# Mutating a minibinder against a Helicobacter pylori PBECR2 protein

The target is a PBECR2 nuclease fold domain-containing protein from Helicobacter pylori.

Target sequence: IYDFTHYLLMANREPSENNTALNRLIQAIKDMQKESAKVKEVSKKSAEESEKGIEERAFKVIGDKEAFFKELNAIKPMQLPREIDTDSFLNALNGVKNKENFIKHLKSKPDSKHRLAYLHLVEPTLKDPDITLIFKDQGKEVKKEHIKAFQGDPKTIYYFLVTQDNDNKLITGLRISENYLKSEIDKADIIHSFIPQDS

Starting binder: SPLELSAEEMEAAFRFAQRVYERNPSPALREGFEILESLRRDFRAEPDPERRAGYSIGAALLYFAFADIDRALN

Computed backbone of the complex, before any changes:
Amino acid sequence: IYDFTHYLLMANREPSENNTALNRLIQAIKDMQKESAKVKEVSKKSAEESEKGIEERAFKVIGDKEAFFKELNAIKPMQLPREIDTDSFLNALNGVKNKENFIKHLKSKPDSKHRLAYLHLVEPTLKDPDITLIFKDQGKEVKKEHIKAFQGDPKTIYYFLVTQDNDNKLITGLRISENYLKSEIDKADIIHSFIPQDS
Amino acid sequence: SPLELSAEEMEAAFRFAQRVYERNPSPALREGFEILESLRRDFRAEPDPERRAGYSIGAALLYFAFADIDRALN
Repeated sequence: IYDFTHYLLMANREPSENNTALNRLIQAIKDMQKESAKVKEVSKKSAEESEKGIEERAFKVIGDKEAFFKELNAIKPMQLPREIDTDSFLNALNGVKNKENFIKHLKSKPDSKHRLAYLHLVEPTLKDPDITLIFKDQGKEVKKEHIKAFQGDPKTIYYFLVTQDNDNKLITGLRISENYLKSEIDKADIIHSFIPQDS
Repeated sequence: SPLELSAEEMEAAFRFAQRVYERNPSPALREGFEILESLRRDFRAEPDPERRAGYSIGAALLYFAFADIDRALN
């Protein structure tokens, strides 16, 4: 096996292009080996009461949008967290730098009272979404849309959070309908599902 | 060569990796799966046996990495 790995490294005779592709392959294998070790460690700790630490959340890349629409029924809504006011929101999410501009944006909307009523949903949706939608223009990511389901009365609340700059910039946030969610899923370039698998 | 994949073995490796990726869709597995997709595509289009062998060896290495993750998940 090591002889063939060495051969693969040496078989690329176009120095810059082939070396880049080979380095990408080698790095991907190393990263997958690290992922395997993480999975094994999580399994060992599952029986003991310990924090999961800073582990990556598992997600599925969705290729079949129509099949995924059926999976939306499998989302388990989170219980609503405590409501927060604008001042409490501005003191939370220390990693986000544009919180005042985000609030100003929500206040500028005709439905500002409704949008501001859901500030307590922003952090859970940003940090622990059920679905992340990624949008590209000319090969570049232009925005993400994070969606999380919350237990409402009588209907599920879908909170919808638009971000840019790898989640460093909050653009807008509001409650949406299931139909609006399906429309956004249909438009998305890449779909990440964090919905737990049955098994 | 023991690492060279037939066309049937390439498709089986791809289907296996796809199942493992769908079960644990982490960023690391996404990157590995995207490379495997590219190698599969290039393998199917390549008439030169030496270049085909290179693609199939790369795919076999990725297959083993996916198999290691599958064992860790079970």

All structures and effects here come from comparing computer predictions, and none is measured.

## E22K, I69L and L73Q

With E22K, I69L and L73Q, the binder likely ranks below the starting template. Binder residue 22, in helix 1, trades contact with target Lys60 for a salt bridge to Glu56. In helix 3, Leu69 leaves target Met32 for Glu35, while Gln73 puts a polar group against target Val39. The pose shifts, and poorer hydrophobic packing may outweigh the new bridge.

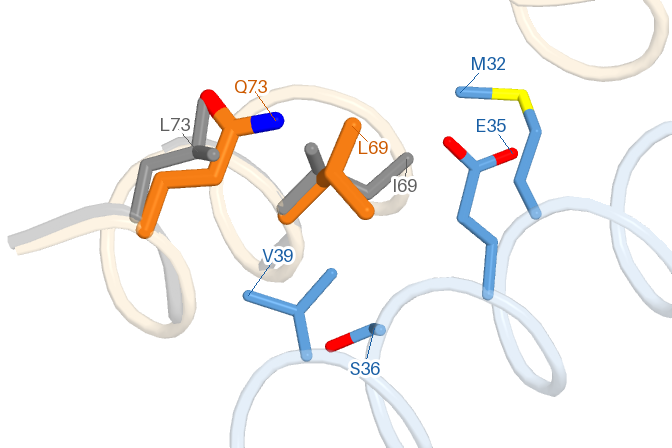
I69L and L73Q near target Met32, Glu35, Ser36 and Val39, with old side chains gray, new ones orange and target residues blue. Throughout, dashed lines are the polar contacts of just the one model drawn; some don't hold up in repeat predictions, and the text doesn't count them.

## E31L and L61H

The E31L/L61H mutant has sharply diminished predicted binding. In the template, helix 2's Glu31 forms a salt bridge with target Arg24, and helix 3's Leu61 grazes target Thr5, Leu8 and Ile29. The mutant has no reliable pose. Either removing the charge or putting histidine beside hydrophobic residues could be responsible.

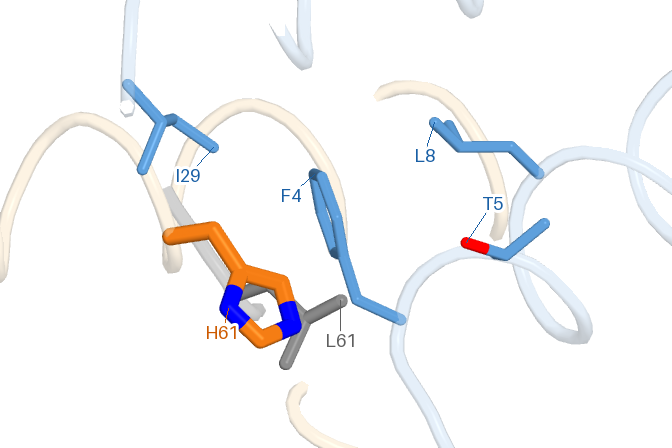
L61H beside target Phe4, Thr5, Leu8 and Ile29.

## E37I

In silico, the E37I variant's affinity improves greatly over the template. Glu37, in helix 2, has no stable target contact, and isoleucine only brushes target Asp189 and Ile190. The pose shifts, though: binder Phe14 reaches target Gly63 and binder Tyr21 hydrogen-bonds to His192, while binder Asp68 loses its salt bridge to Lys40. Removing an acid near target Asp189 may let the binder settle better. This mutant becomes the template.

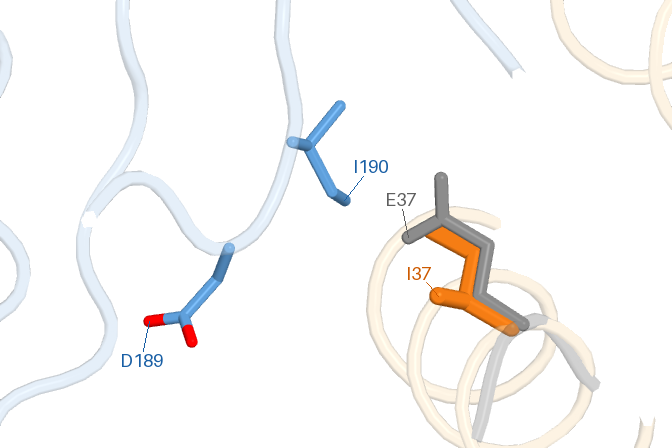
E37I near target Asp189 and Ile190, with the old binder overlaid on the new pose.

## P25A, R40D and R51Q

If P25A, R40D and R51Q are made, binding is likely to be much poorer. The binder's loop residue Pro25 rests on target Phe59, and helix 2's Arg40 hydrogen-bonds to the target's Gly63 backbone. Both contacts disappear, and helix 1 loosens as the pose moves. Binder residue 51 has no lasting contact either way, so the other mutations are likelier causes.

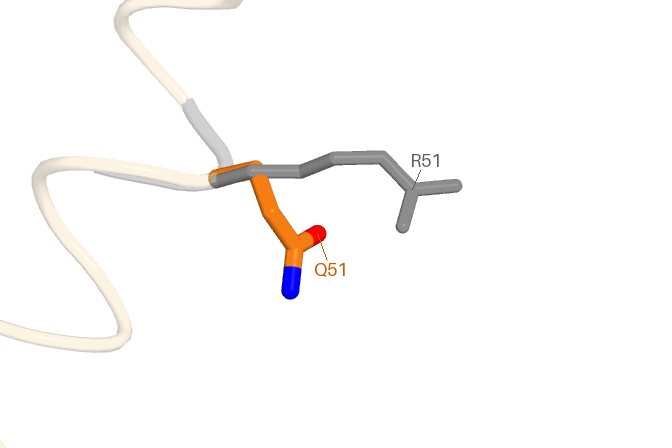
R51Q, with no target residue close enough to draw.

## E31K, D42I and D68N

Given E31K, D42I and D68N, the variant is expected to fall far short of the template. Binder Glu31 now pairs with both target Arg24 and Lys136, where lysine would plausibly be repelled. Binder Asp68 hydrogen-bonds to target Ser36, while Asp42 has no regular partner. No dependable pose emerges to separate these effects.

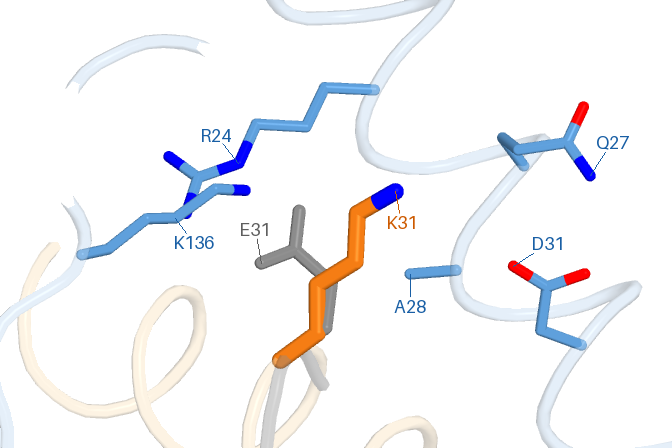
E31K laid onto the template's pose, near target Arg24, Asp31 and Lys136.

## E31R

The E31R mutation severely compromises predicted affinity. Arginine finds a salt bridge with target Asp31 but gives up those to Arg24 and Lys136. The pose shifts, and binder Glu34 loses target Arg24 too. This single mutation suggests that positive charge fits badly beside these basic target residues.

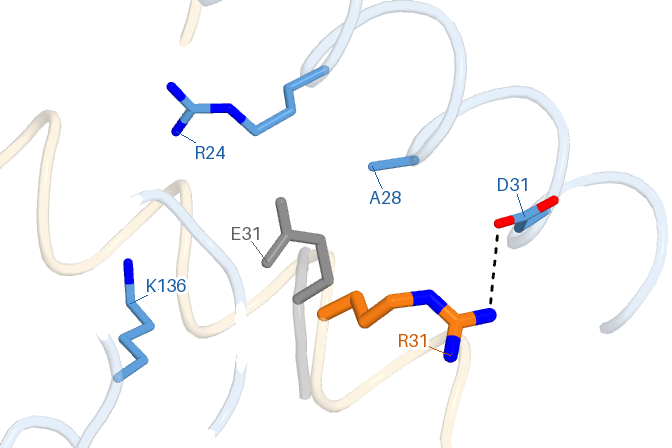
E31R among target Arg24, Ala28, Asp31 and Lys136.

## Q18M, N24V and R51L

With Q18M, N24V and R51L, the binder likely ranks below the template. In helix 1, Met18 still touches target Val61 but loses glutamine's hydrogen bond to its backbone. In the loop, Val24 replaces a hydrogen bond to target Glu35 with packing on Glu35 and Val39. Binder Leu51 reaches target Met10, but the added hydrophobic contact apparently cannot cover the losses.

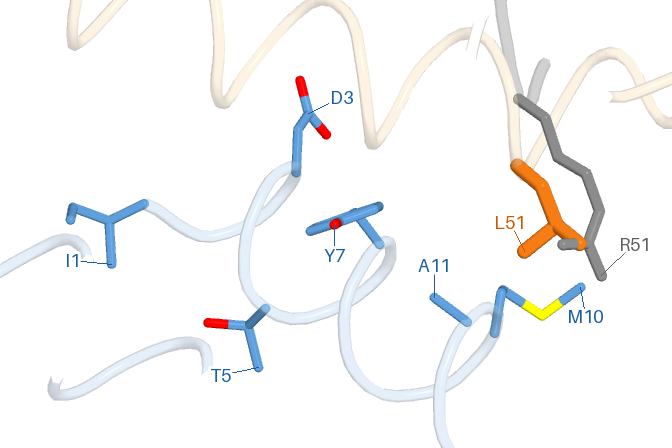
R51L near target Thr5, Tyr7 and Met10.

## E22D, R30L and D68Y

For the E22D/R30L/D68Y mutant, modelled binding is greatly diminished, and its placement is uncertain. Template Glu22 lies along target Phe59, Lys60 and Val61 and hydrogen-bonds to the Val61 backbone, which the shorter aspartate may not reach. The binder also gives up Arg30, which lies on target Ile134 and Ile190, and gains bulk at 68 beside target Ser36. Any of these could matter.

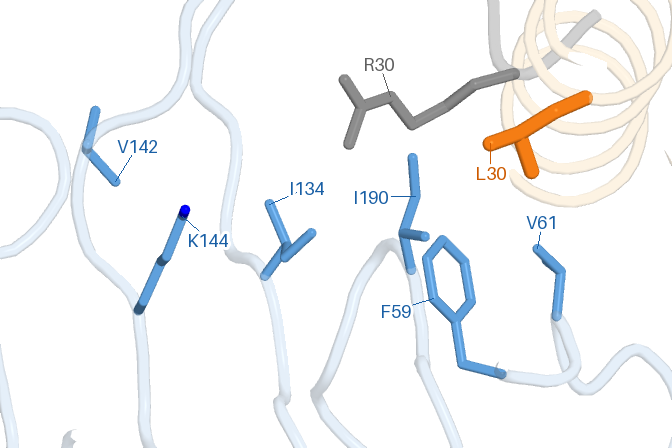
R30L near target Ile134, Lys144 and Ile190.

## I35S, R51H and I57F

In silico, the I35S/R51H/I57F variant's affinity declines steeply, with no trustworthy pose. Template Ile35, in helix 2, sits against target Arg24 and Leu25, and serine would remove much of that nonpolar surface. Phenylalanine may crowd helix 3's position 57, where isoleucine meets target Phe4. Binder Arg51 has no persistent contact to lose.

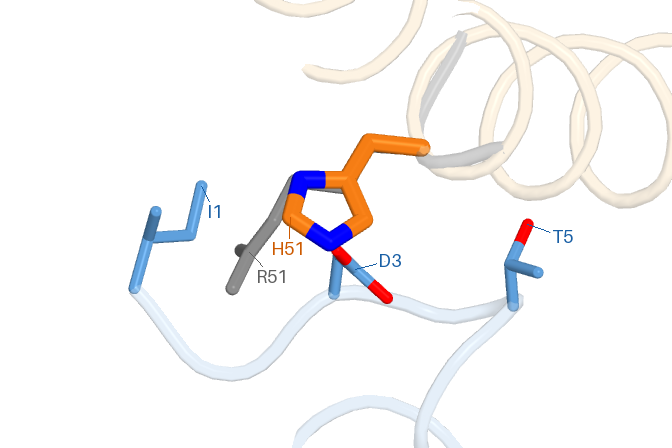
R51H laid onto the template's pose, near target Ile1, Asp3 and Thr5.

## I35H

If I35H is made, binding is likely to be far poorer. Histidine still touches target Arg24 and Leu25, but binder Glu31 and Glu34 both lose their salt bridges to Arg24, and binder Asn24 loses target Glu35. An aliphatic side chain seems to seat helix 2 better than a polar ring.

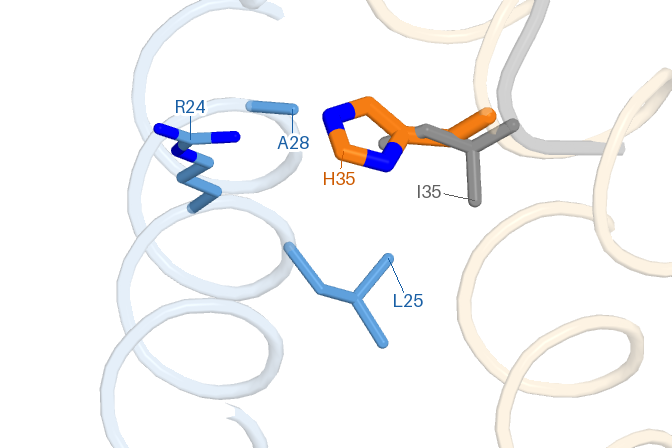
I35H against target Arg24, Leu25 and Ala28.

## N24R and D42Q

Given N24R and D42Q, the variant is expected to fall short of the template. Binder Arg24 turns the hydrogen bond with target Glu35 into a salt bridge and reaches Val39, while binder residue 42 stays unengaged. That looks attractive locally, but contacts with target Val61, Met32 and Gly63 are lost elsewhere, which may explain the decline.

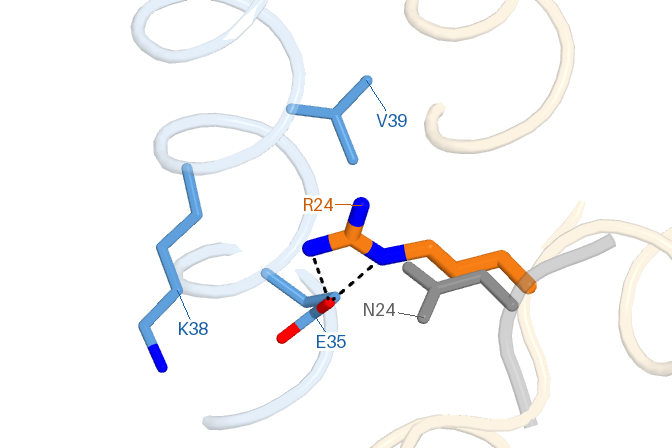
N24R near target Glu35, Lys38 and Val39.

## N24H and E31N

The N24H and E31N mutations together boost predicted affinity. Binder His24 keeps the hydrogen bond to target Glu35 and adds packing against Glu35 and Val39. Binder Asn31 exchanges its salt bridges for a hydrogen bond to target Lys136, so an acid is not essential there. Neither mutation can claim the gain alone, and both join the template.

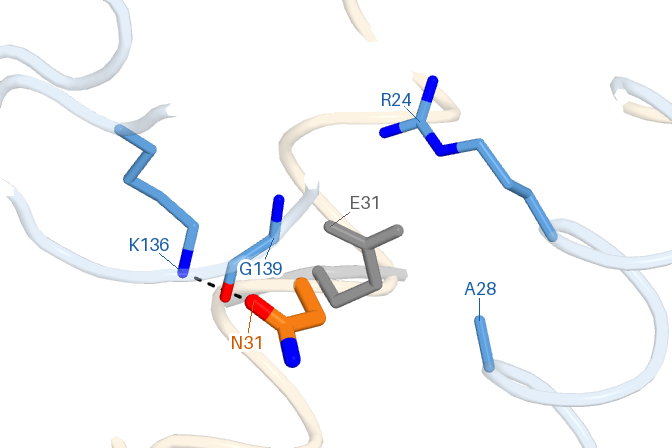
E31N near target Arg24, Ala28, Lys136 and Gly139.

## R41S and A59G

With R41S and A59G, the binder likely ranks far below the template. Neither binder position, in helices 2 and 3 respectively, holds a target contact before or after. Yet binder Phe14 and Arg40 lose target Gly63, and binder Asn31 loses Lys136. The effect looks indirect, and the contacts do not reveal its cause.

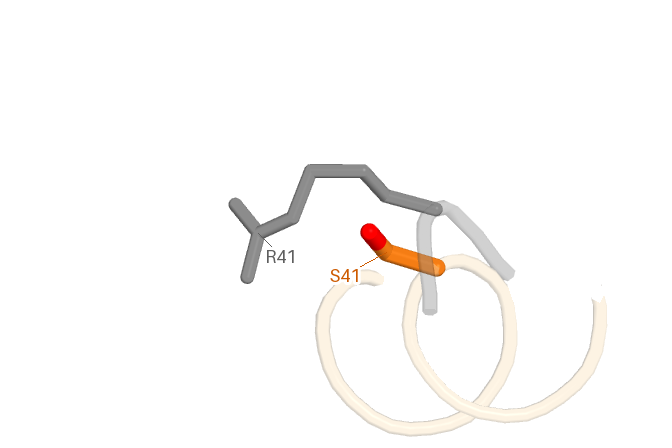
R41S, with no target residue within drawing range.

## L62M and A72L

The L62M/A72L mutant shows diminished predicted binding. In helix 3, residue 62 moves from target Leu25 to Met32, and residue 72 from target Val39 to Ser36 while keeping Lys40. Both stay hydrophobic, so shape may be the issue: each gives up a nonpolar partner that the original reaches.

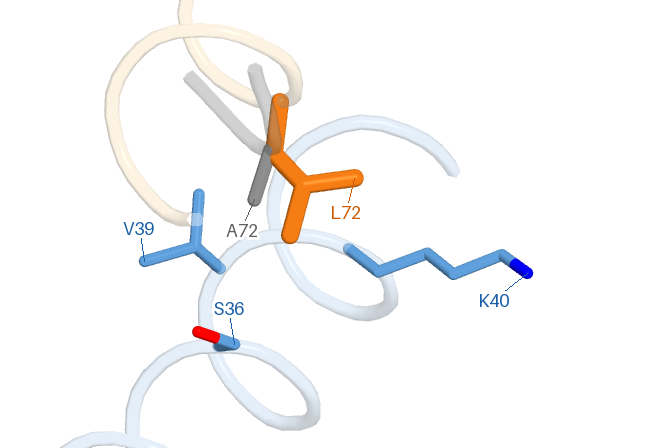
A72L beside target Ser36, Val39 and Lys40.

## L29V, A59G and A60S

In silico, the L29V/A59G/A60S variant's affinity improves over the template. Shortening helix 2's Leu29 removes its contacts with target Met32 and Glu35, and binder residues 59 and 60 remain unengaged. Binder Ala28 now reaches target Met32, Ser26 bonds to Glu35, and Tyr21 meets Ile190. Smaller side chains may allow closer seating, though no mutation is isolated. All are kept, including A59G, which fared badly alongside R41S.

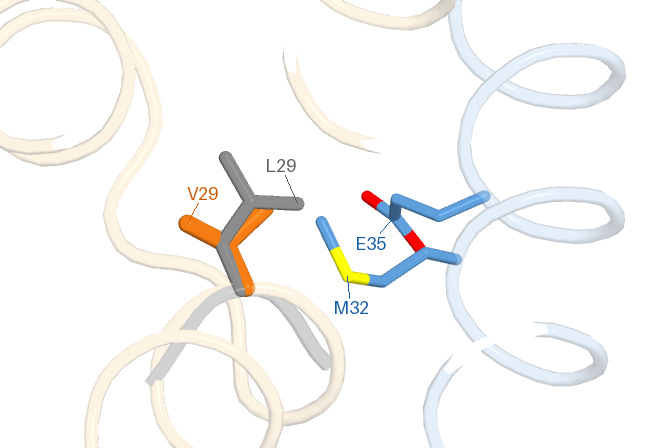
L29V near target Met32 and Glu35.

## G32W and D68Q

If G32W and D68Q are made, binding is likely to be poorer. Helix 2's Gly32 only skims target Ala28 and Met32, whereas tryptophan presses on Met32 and Glu35. Binder Gln68 also meets target Met32 but loses the backbone hydrogen bond to Ser36. Binder His24 lets go of target Glu35, suggesting that the extra bulk displaces existing contacts.

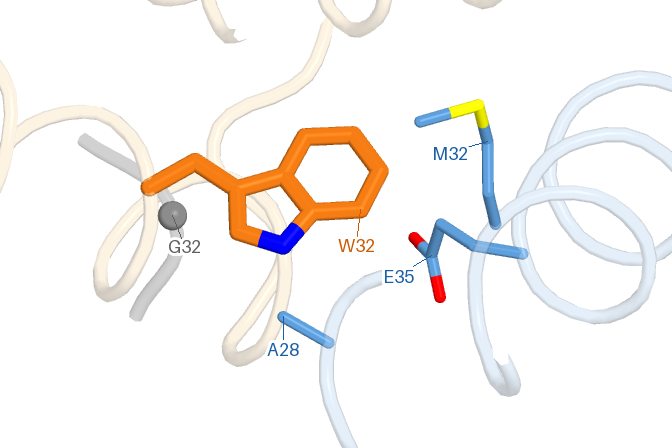
G32W against target Ala28, Met32 and Glu35.

## R30K

Given R30K, the variant is expected to fall far short of the template. Binder Arg30 now forms a salt bridge with target Glu141 despite nearby Lys144. Lysine loses the bridge but stays near that like charge, and binder Asn31 loses target Lys136 and Gly139. Arginine's reach and broad guanidinium group seem to matter beyond charge alone.

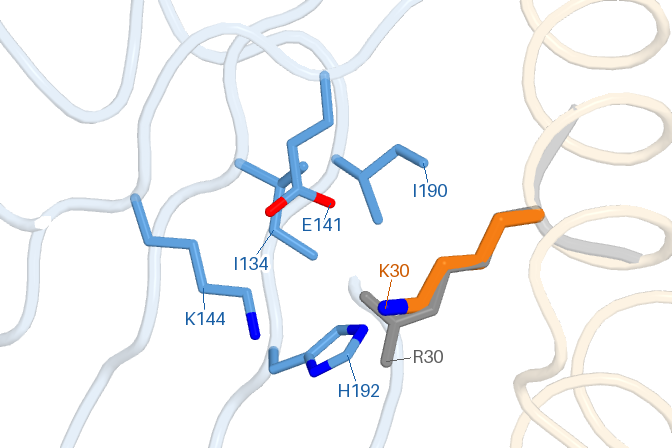
R30K near target Glu141, Lys144 and Ile190.

## The final design

The best design carries N24H, L29V, E31N, E37I, A59G and A60S. It has a confidently modelled interface and is predicted to bind far better than the start.

Final binder: SPLELSAEEMEAAFRFAQRVYERHPSPAVRNGFEILISLRRDFRAEPDPERRAGYSIGGSLLYFAFADIDRALN

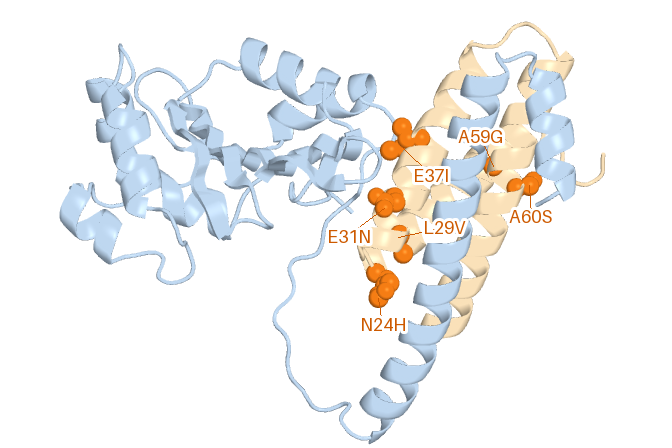
The final complex, with the target pale blue, the binder pale orange and the mutated side chains as orange spheres.

## What the target wants

The predictions favor a hydrophobic face against the target's helices: binder Ile35 and Leu62 on Leu25, Ile57 and Leu61 on Phe4, Ala65, Phe66 and Ile69 on Met32, and Ala72 and Leu73 on Val39. On the target's Phe59 to Gly63 loop, they favor binder Phe14, Tyr21 and Pro25 for packing, with Gln18, Glu22 and Arg40 hydrogen-bonding to its backbone.

Among polar contacts, they favor binder His24 and Ser26 on target Glu35, Arg30 on Glu141, Asn31 on Lys136, and Asp68 at Ser36.

Single mutations give the clearest predicted guidance for the binder: prefer isoleucine to glutamate at 37, and avoid arginine at 31, histidine at 35 and lysine at 30. Combined mutants argue more tentatively against bulk at 32 and 72. A new salt bridge or hydrophobic contact tends not to pay when established contacts are lost with it.